A phenylalanine on one of the target's helices offered a broad aromatic surface, set among leucines and isoleucines and bordered by charged side chains. The target was a DUF6285 domain-containing protein from Glaciimonas, and its partner was a helical minibinder of 84 residues. Nothing was tested at the bench, so all structures and effects on binding described here are computational predictions.

Target sequence: MHKQVDGKELLKTAREALLQHLLPALPETLRYEARMIANAMLIASRELTLAAQTEQLELATLRQLLGDTSAVDNTGLVSEEIIKLRRSLSIAIRDGEFDAAGAQQKALFAALTEITRRQLAISNPRAIPSV

Starting binder sequence: DEPRAVFERQLRSVAAAAYGPDRPEEAEAEAERIIRETPDPASLLRAIVEVIERDFGEDGLEEFLAVIELNSPGARLLRLRRRR

In silico complex, binder last:
Amino acid sequence: MHKQVDGKELLKTAREALLQHLLPALPETLRYEARMIANAMLIASRELTLAAQTEQLELATLRQLLGDTSAVDNTGLVSEEIIKLRRSLSIAIRDGEFDAAGAQQKALFAALTEITRRQLAISNPRAIPSV
Amino acid sequence: DEPRAVFERQLRSVAAAAYGPDRPEEAEAEAERIIRETPDPASLLRAIVEVIERDFGEDGLEEFLAVIELNSPGARLLRLRRRR
């Protein structure tokens, strides 16, 4: 029998124990925080499974929307590059660069929808629209 | 799916974050007003960015999609407490 304990499975097991055994024994005043902790464990478990792929897809999507084919190097963290590109995209939207109906606007709407769906798969999968 | 529906959900999340848990009726009233005033998806999206910049500054612009995720009860509380 080979059972490798990993962070995802540890978080799921801890969450089950919290909800099934500890939560019912807690005073009412602490139950909200216990549910918050359990939900945080679930989100962290999904991040261990999904985050790297989600970040790479978001990075590629943002670069394509902004036309960034420059040799923005791989010397920094992917998460820092995403933050920079999100700021640039927000400013471009504010400045009306995506206001004209057409292929660029359609690409923007599709990209934002897809980025939102992937982030919801981590934080709240029940909120993902079907279809 | 429909971009408009996604952006309306995004706006409600942003308004809820801007007003905080003690002012849920004001947050909803703001979101409903903006939805009425922005009938197309592009104008709604621009309004969302404007609310983020107004209430969270330029630092909020870099958190654009993260603010949208505040809809999850647990993630919402943890993210807000870490930032505030």

In the starting complex, the binder's Pro3, Phe7 and Pro41 gathered around that phenylalanine, the target's Phe109. Binder Leu45 lay against target Ile93, Leu108 and Leu112, while binder Arg46, Glu53 and Glu58 formed salt bridges with target Asp99, Arg94 and Arg87, respectively. Each variant was made from, and compared with, the best design so far, called the incumbent. All changes were in the binder.

F7L produced a predicted loss. In the binder's first helix, Phe7 had rested on the target's Phe109 and Leu112, but with leucine the complex could not be modelled reliably. A smaller, branched side chain may have covered this greasy patch less fully than the ring.

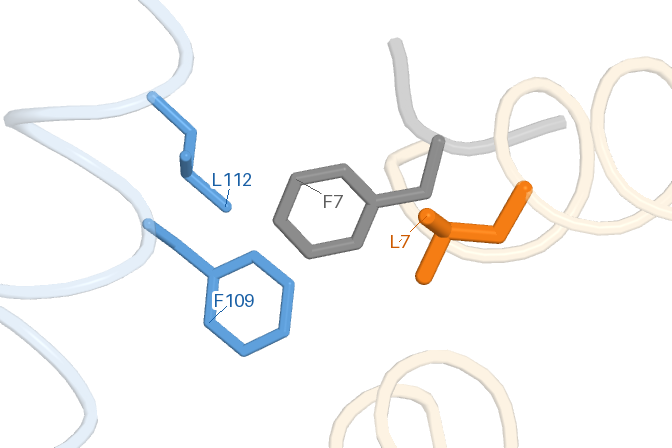
The F7L change beside target Phe109 and Leu112, with the old side chain in gray, the new one in orange and target residues in blue. Throughout, dashed lines are the polar contacts of just the one model drawn; the description keeps to bonds found in a majority of the models.

With P41Y, the predicted loss was large. Pro41, in the third helix, had lain against the target's Phe109, and the tyrosine variant found no dependable binding position. Proline's compact ring and constrained backbone may both have suited this spot.

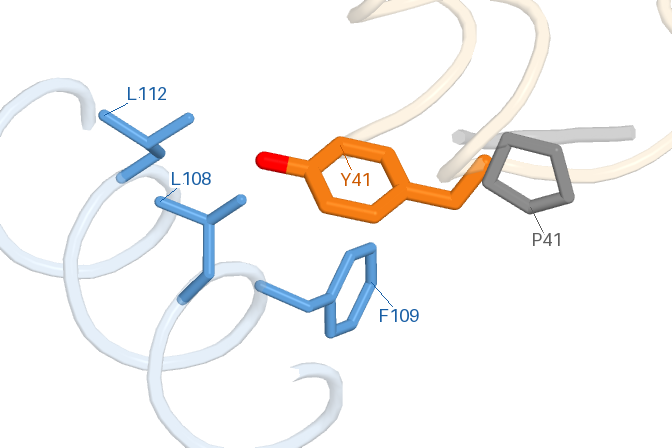
The P41Y change with target Leu108, Phe109 and Leu112.

The combination E53D/E58R/D59E gave a predicted loss. Binder Glu53 and Glu58 had paired with the target's Arg94 and Arg87, whereas Asp59 had made no lasting contact. The variant's placement was uncertain. Shortening one acid and reversing the charge of another could each have weakened the attraction to these arginines, but the effects could not be separated.

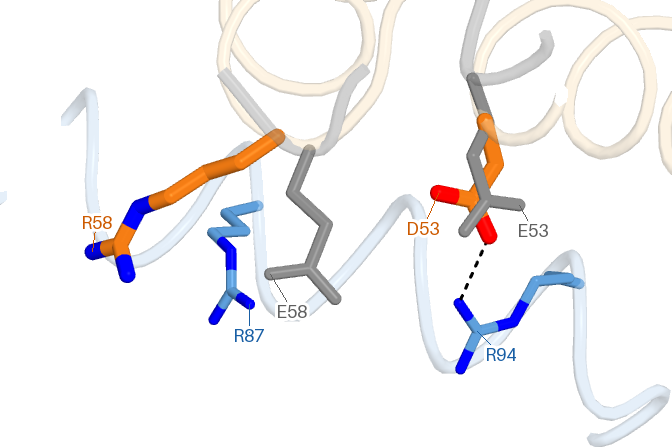
The E58R and E53D changes with target Arg87 and Arg94.

L65A left predicted binding essentially unchanged. Leu65, in a binder loop, had only grazed the target around Arg86, Leu112 and Ile115, and alanine made no steady contact. The leucine apparently contributed little in this pose, and the starting design remained the incumbent.

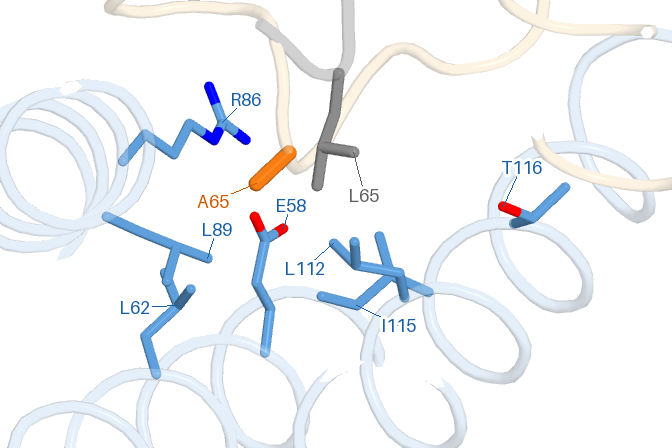
The L65A change among target residues including Arg86, Leu112 and Ile115.

A predicted loss followed E58A. Alanine removed the carboxylate through which this binder loop had engaged the target's Arg87, and no trustworthy arrangement emerged. This suggested that the salt bridge helped to hold the starting pose.

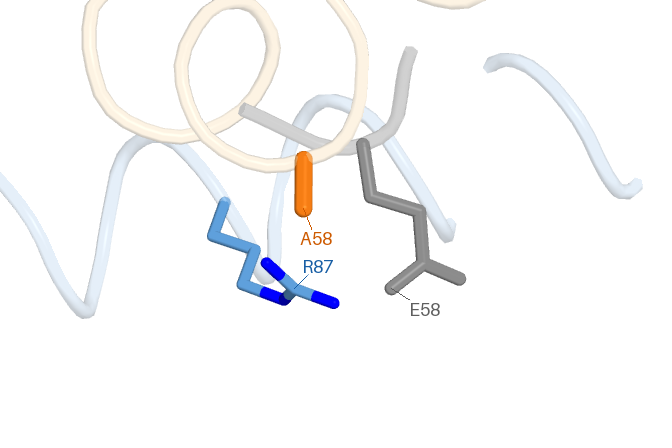
The E58A change beside target Arg87.

E58K also brought a predicted loss. Lysine put a positive charge where glutamate had faced the target's Arg87, and the binder again could not be placed with confidence. Repulsion was possible, but because alanine had also done worse, the missing acid was explanation enough.

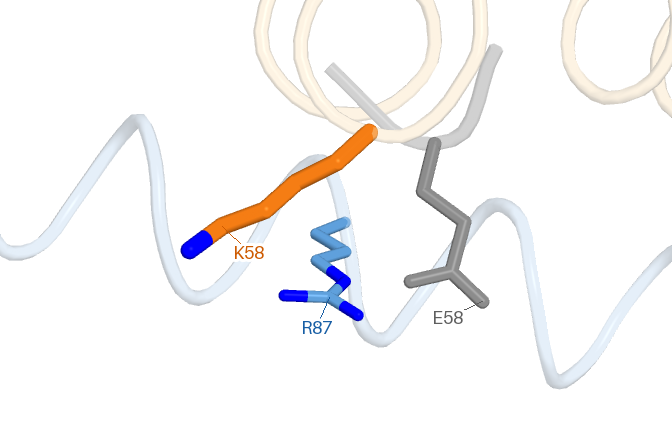
The E58K change beside target Arg87.

R9I/T38S/L61P yielded a large predicted gain and became the incumbent. In the first helix, Arg9 had only skimmed the target's Leu120 and Ala127, whereas isoleucine settled against Leu120 and Pro129, a plausible match of nonpolar surfaces. In the fourth helix, Leu61 had touched the target's Ser90 and made a backbone hydrogen bond to it; Pro61 instead lay on Arg87, with a backbone hydrogen bond to Arg86. Loop position 38 made no steady contact with either side chain.

Elsewhere, binder Glu2 gained packing on target Thr113 and a salt bridge to Arg117, and binder Ala5 reached Pro129. The bridge from binder Glu58 to Arg87 disappeared, so it was evidently dispensable in this arrangement. No single change could be credited with the gain.

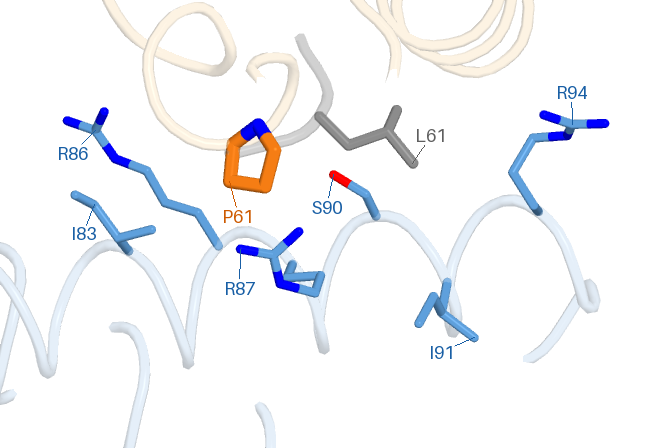
The L61P change with target residues including Arg86, Arg87, Ser90 and Ile91.

V67A gave a predicted gain and was carried forward. Val67, in the fifth helix, had leaned on the target's Leu120, and alanine gave up that contact. However, binder Gln10 now packed against target Thr116 and hydrogen-bonded to Gln119, which binder Ile68 also reached. Removing the branched side chain may have let these neighbours seat better.

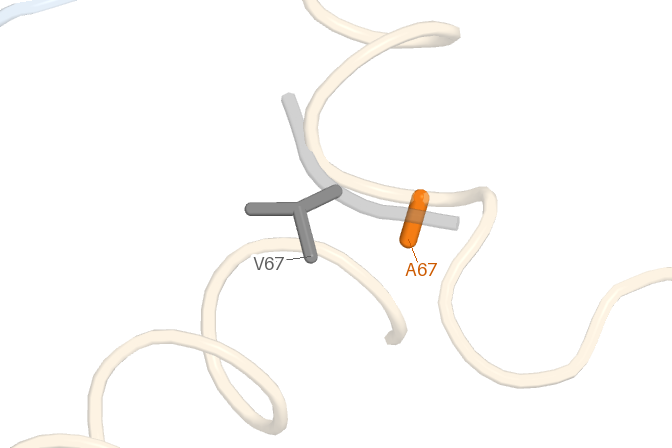
The V67A change, with the old binder laid onto the new pose and no target residue near enough to be drawn.

P41L caused a large predicted loss. Leucine still touched the target's Phe109, as proline had, but binder Pro3 lost that ring, and binder Glu2 and Gln10 lost their packing on Thr113 and Thr116. New contacts with target Ala127 and Arg87 did not compensate. The bulkier residue may have disturbed the seating of the first helix.

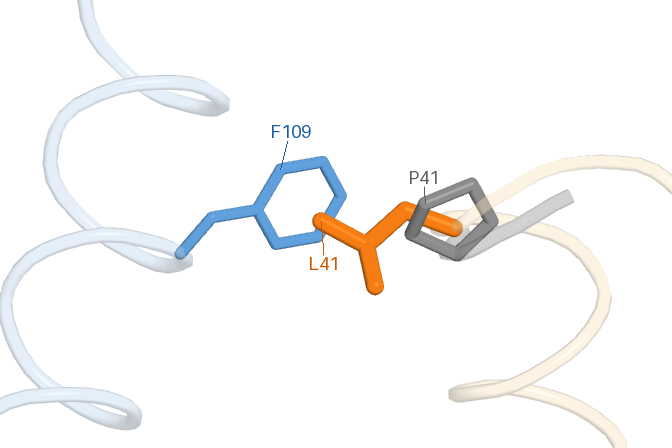
The P41L change beside target Phe109.

For P41L/A42M/A67L, the outcome was a predicted loss. Leu41 kept contact with the target's Phe109, and Leu67, like the alanine before it, had no stable partner. Ala42 had merely brushed target Gln105 and Phe109, whereas methionine lay against both and extended to Phe98, Asp99 and Leu108. Binder Pro3 again left Phe109, and Gln10 lost its hydrogen bond to Gln119. The setback was milder than with P41L alone, so the added changes may together have offset some of it.

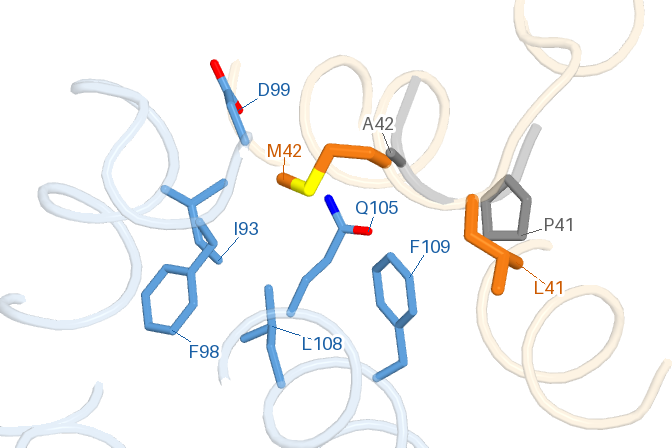
The A42M and P41L changes with target residues including Phe98, Gln105, Leu108 and Phe109.

On its own, A42M was predicted to be neutral and was not retained. The long, flexible methionine spread from the third helix across the target's Phe98, Gln105, Leu108 and Phe109, well beyond the reach of alanine. The contacts did not explain why this extra packing brought no benefit.

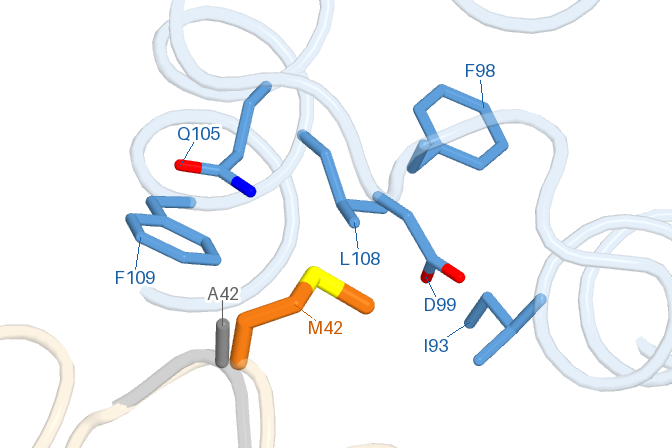
The A42M change with target residues including Phe98, Gln105, Leu108 and Phe109.

F7L/A42M/A67L made no appreciable difference to predicted binding. Leu7 held the target's Phe109 but not Leu112, Met42 lay against Phe98, Gln105 and Phe109, and Leu67 now reached Gln119. Binder Glu69 lost its salt bridge to target Arg86. Leucine at position 7 was thus tolerated here, perhaps because the accompanying changes or the revised interface made up for its shorter reach.

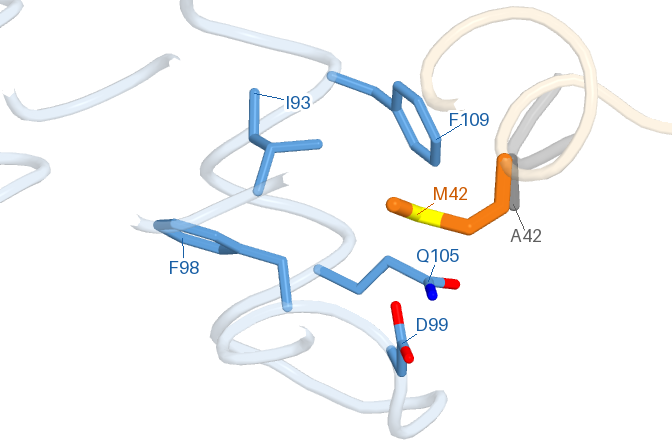
The A42M change with target Ile93, Phe98, Asp99, Gln105 and Phe109.

A66S produced neither a predicted gain nor a loss. Ala66, in the fifth helix, had been at the fringe of the target's Arg86, and the serine formed a hydrogen bond with it. Binder Glu62 also gained contact with target Arg87. The new bond may simply have replaced similar bonds to water.

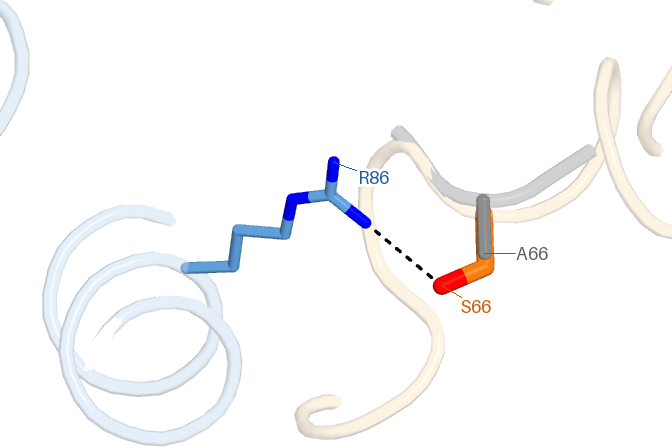
The A66S change beside target Arg86.

E2P/F7L/N71Y resulted in a predicted loss. Proline gave up Glu2's salt bridge to the target's Arg117 and only grazed Thr113, while Leu7 kept Phe109 but lost Leu112. In the fifth helix, Asn71 had lacked a steady partner; tyrosine lay on target Leu120 and Ala127, with a backbone hydrogen bond to Ser123. Binder Gln10 lost its packing on Thr116 and its bond to Gln119, and Val6 left Pro129. A looser first helix may have outweighed the new contacts.

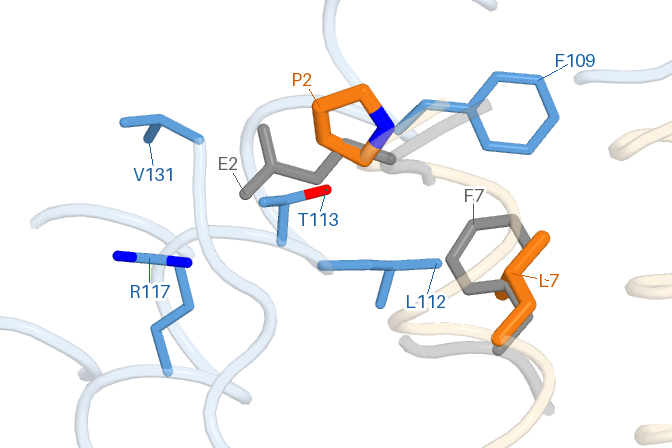
The E2P and F7L changes with target residues including Phe109, Leu112, Thr113 and Arg117.

E2P/A66S/N71Y was level with the incumbent in predicted binding. Pro2 again forfeited the bridge to the target's Arg117, Ser66 hydrogen-bonded to Arg86, and Tyr71 covered Leu120, Asn124 and Ala127, with a backbone bond to Asn124. This time binder Gln10 kept its contacts. The comparison pointed towards F7L as a liability in the preceding variant, although the two also differed at position 66.

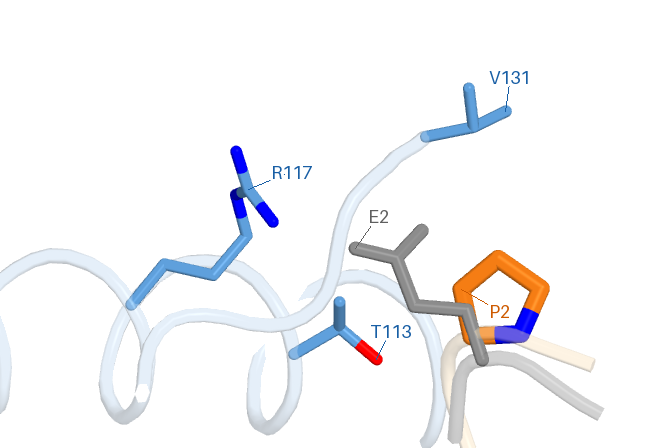
The E2P change with target Thr113, Arg117 and Val131.

Q10F/R46S/E53R led to a large predicted loss. Binder Gln10 had hydrogen-bonded to the target's Thr116 and Gln119, while Arg46 and Glu53 had paired with Asp99 and Arg94. No credible complex was obtained for the variant. Phenylalanine could not supply those hydrogen bonds, serine lacked the charge, and arginine would have faced another arginine, but the share of each was unresolved.

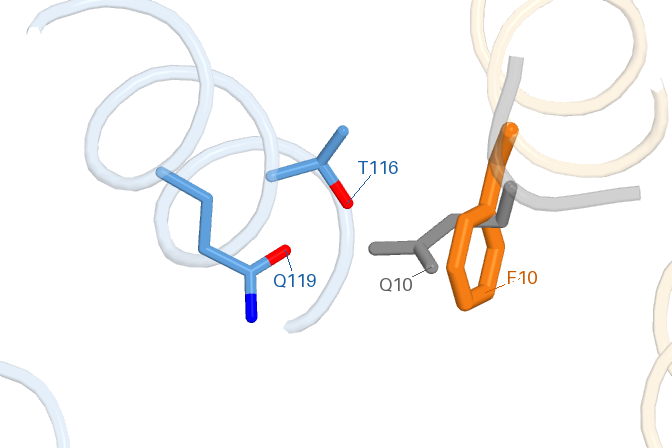
The Q10F change near target Thr116 and Gln119, with the variant laid onto the earlier design's pose.

Reverting one position with P61L gave a predicted loss. Pro61 had nestled against the target's Arg87 and Ile91, whereas leucine returned to Ser90. Additional contacts from binder Val49 to Ser90, and from Glu58 and Glu62 to Arg87, did not make up for it. This isolated a benefit of proline, perhaps through its compact shape or its constraint on the fourth helix.

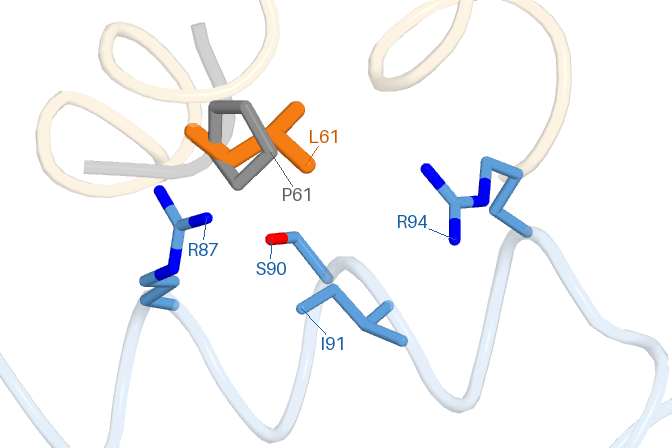
The P61L change with target Arg87, Ser90, Ile91 and Arg94.

The best design overall carried R9I/T38S/L61P/V67A. It represented a large predicted gain over the start, and its interface was modelled with confidence.

Final binder sequence: DEPRAVFEIQLRSVAAAAYGPDRPEEAEAEAERIIRESPDPASLLRAIVEVIERDFGEDGPEEFLAAIELNSPGARLLRLRRRR

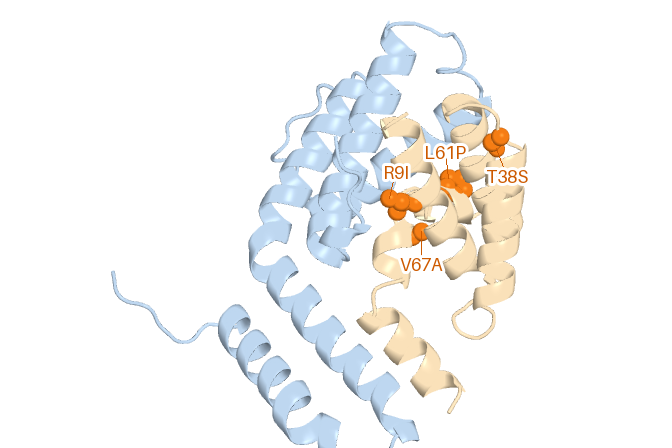
The whole final complex, with the target in pale blue, the binder in pale orange and side chains that differ from the start as orange spheres.

Taken together, the predictions favored a close nonpolar fit around the target's Phe109 and Leu112, with proline at binder position 41 and preferably phenylalanine at 7. Binder Pro3, Leu45 and Phe64 extended this core, although they were never varied. Binder Leu65, marginal at the start, also joined it in the final model. Proline was preferred at 61, against target Arg87 and Ile91, and alanine over valine at 67. Isoleucine at 9 matched target Leu120 and Pro129, though its contribution was not isolated.

Around the core, the predictions favored keeping complementary polar groups: binder Gln10 for target Thr116 and Gln119, Arg46 for Asp99, and Glu53 for Arg94, all supported only by combined changes. An acid at binder position 58 mattered in the starting pose, but its salt bridge was absent from the final one. The predictions argued against larger residues at 41 and against positive charges facing the target's arginines. Added contacts from binder positions 42, 66 and 71 brought no clear predicted gain, so a well-seated existing interface appeared to matter more than a larger one.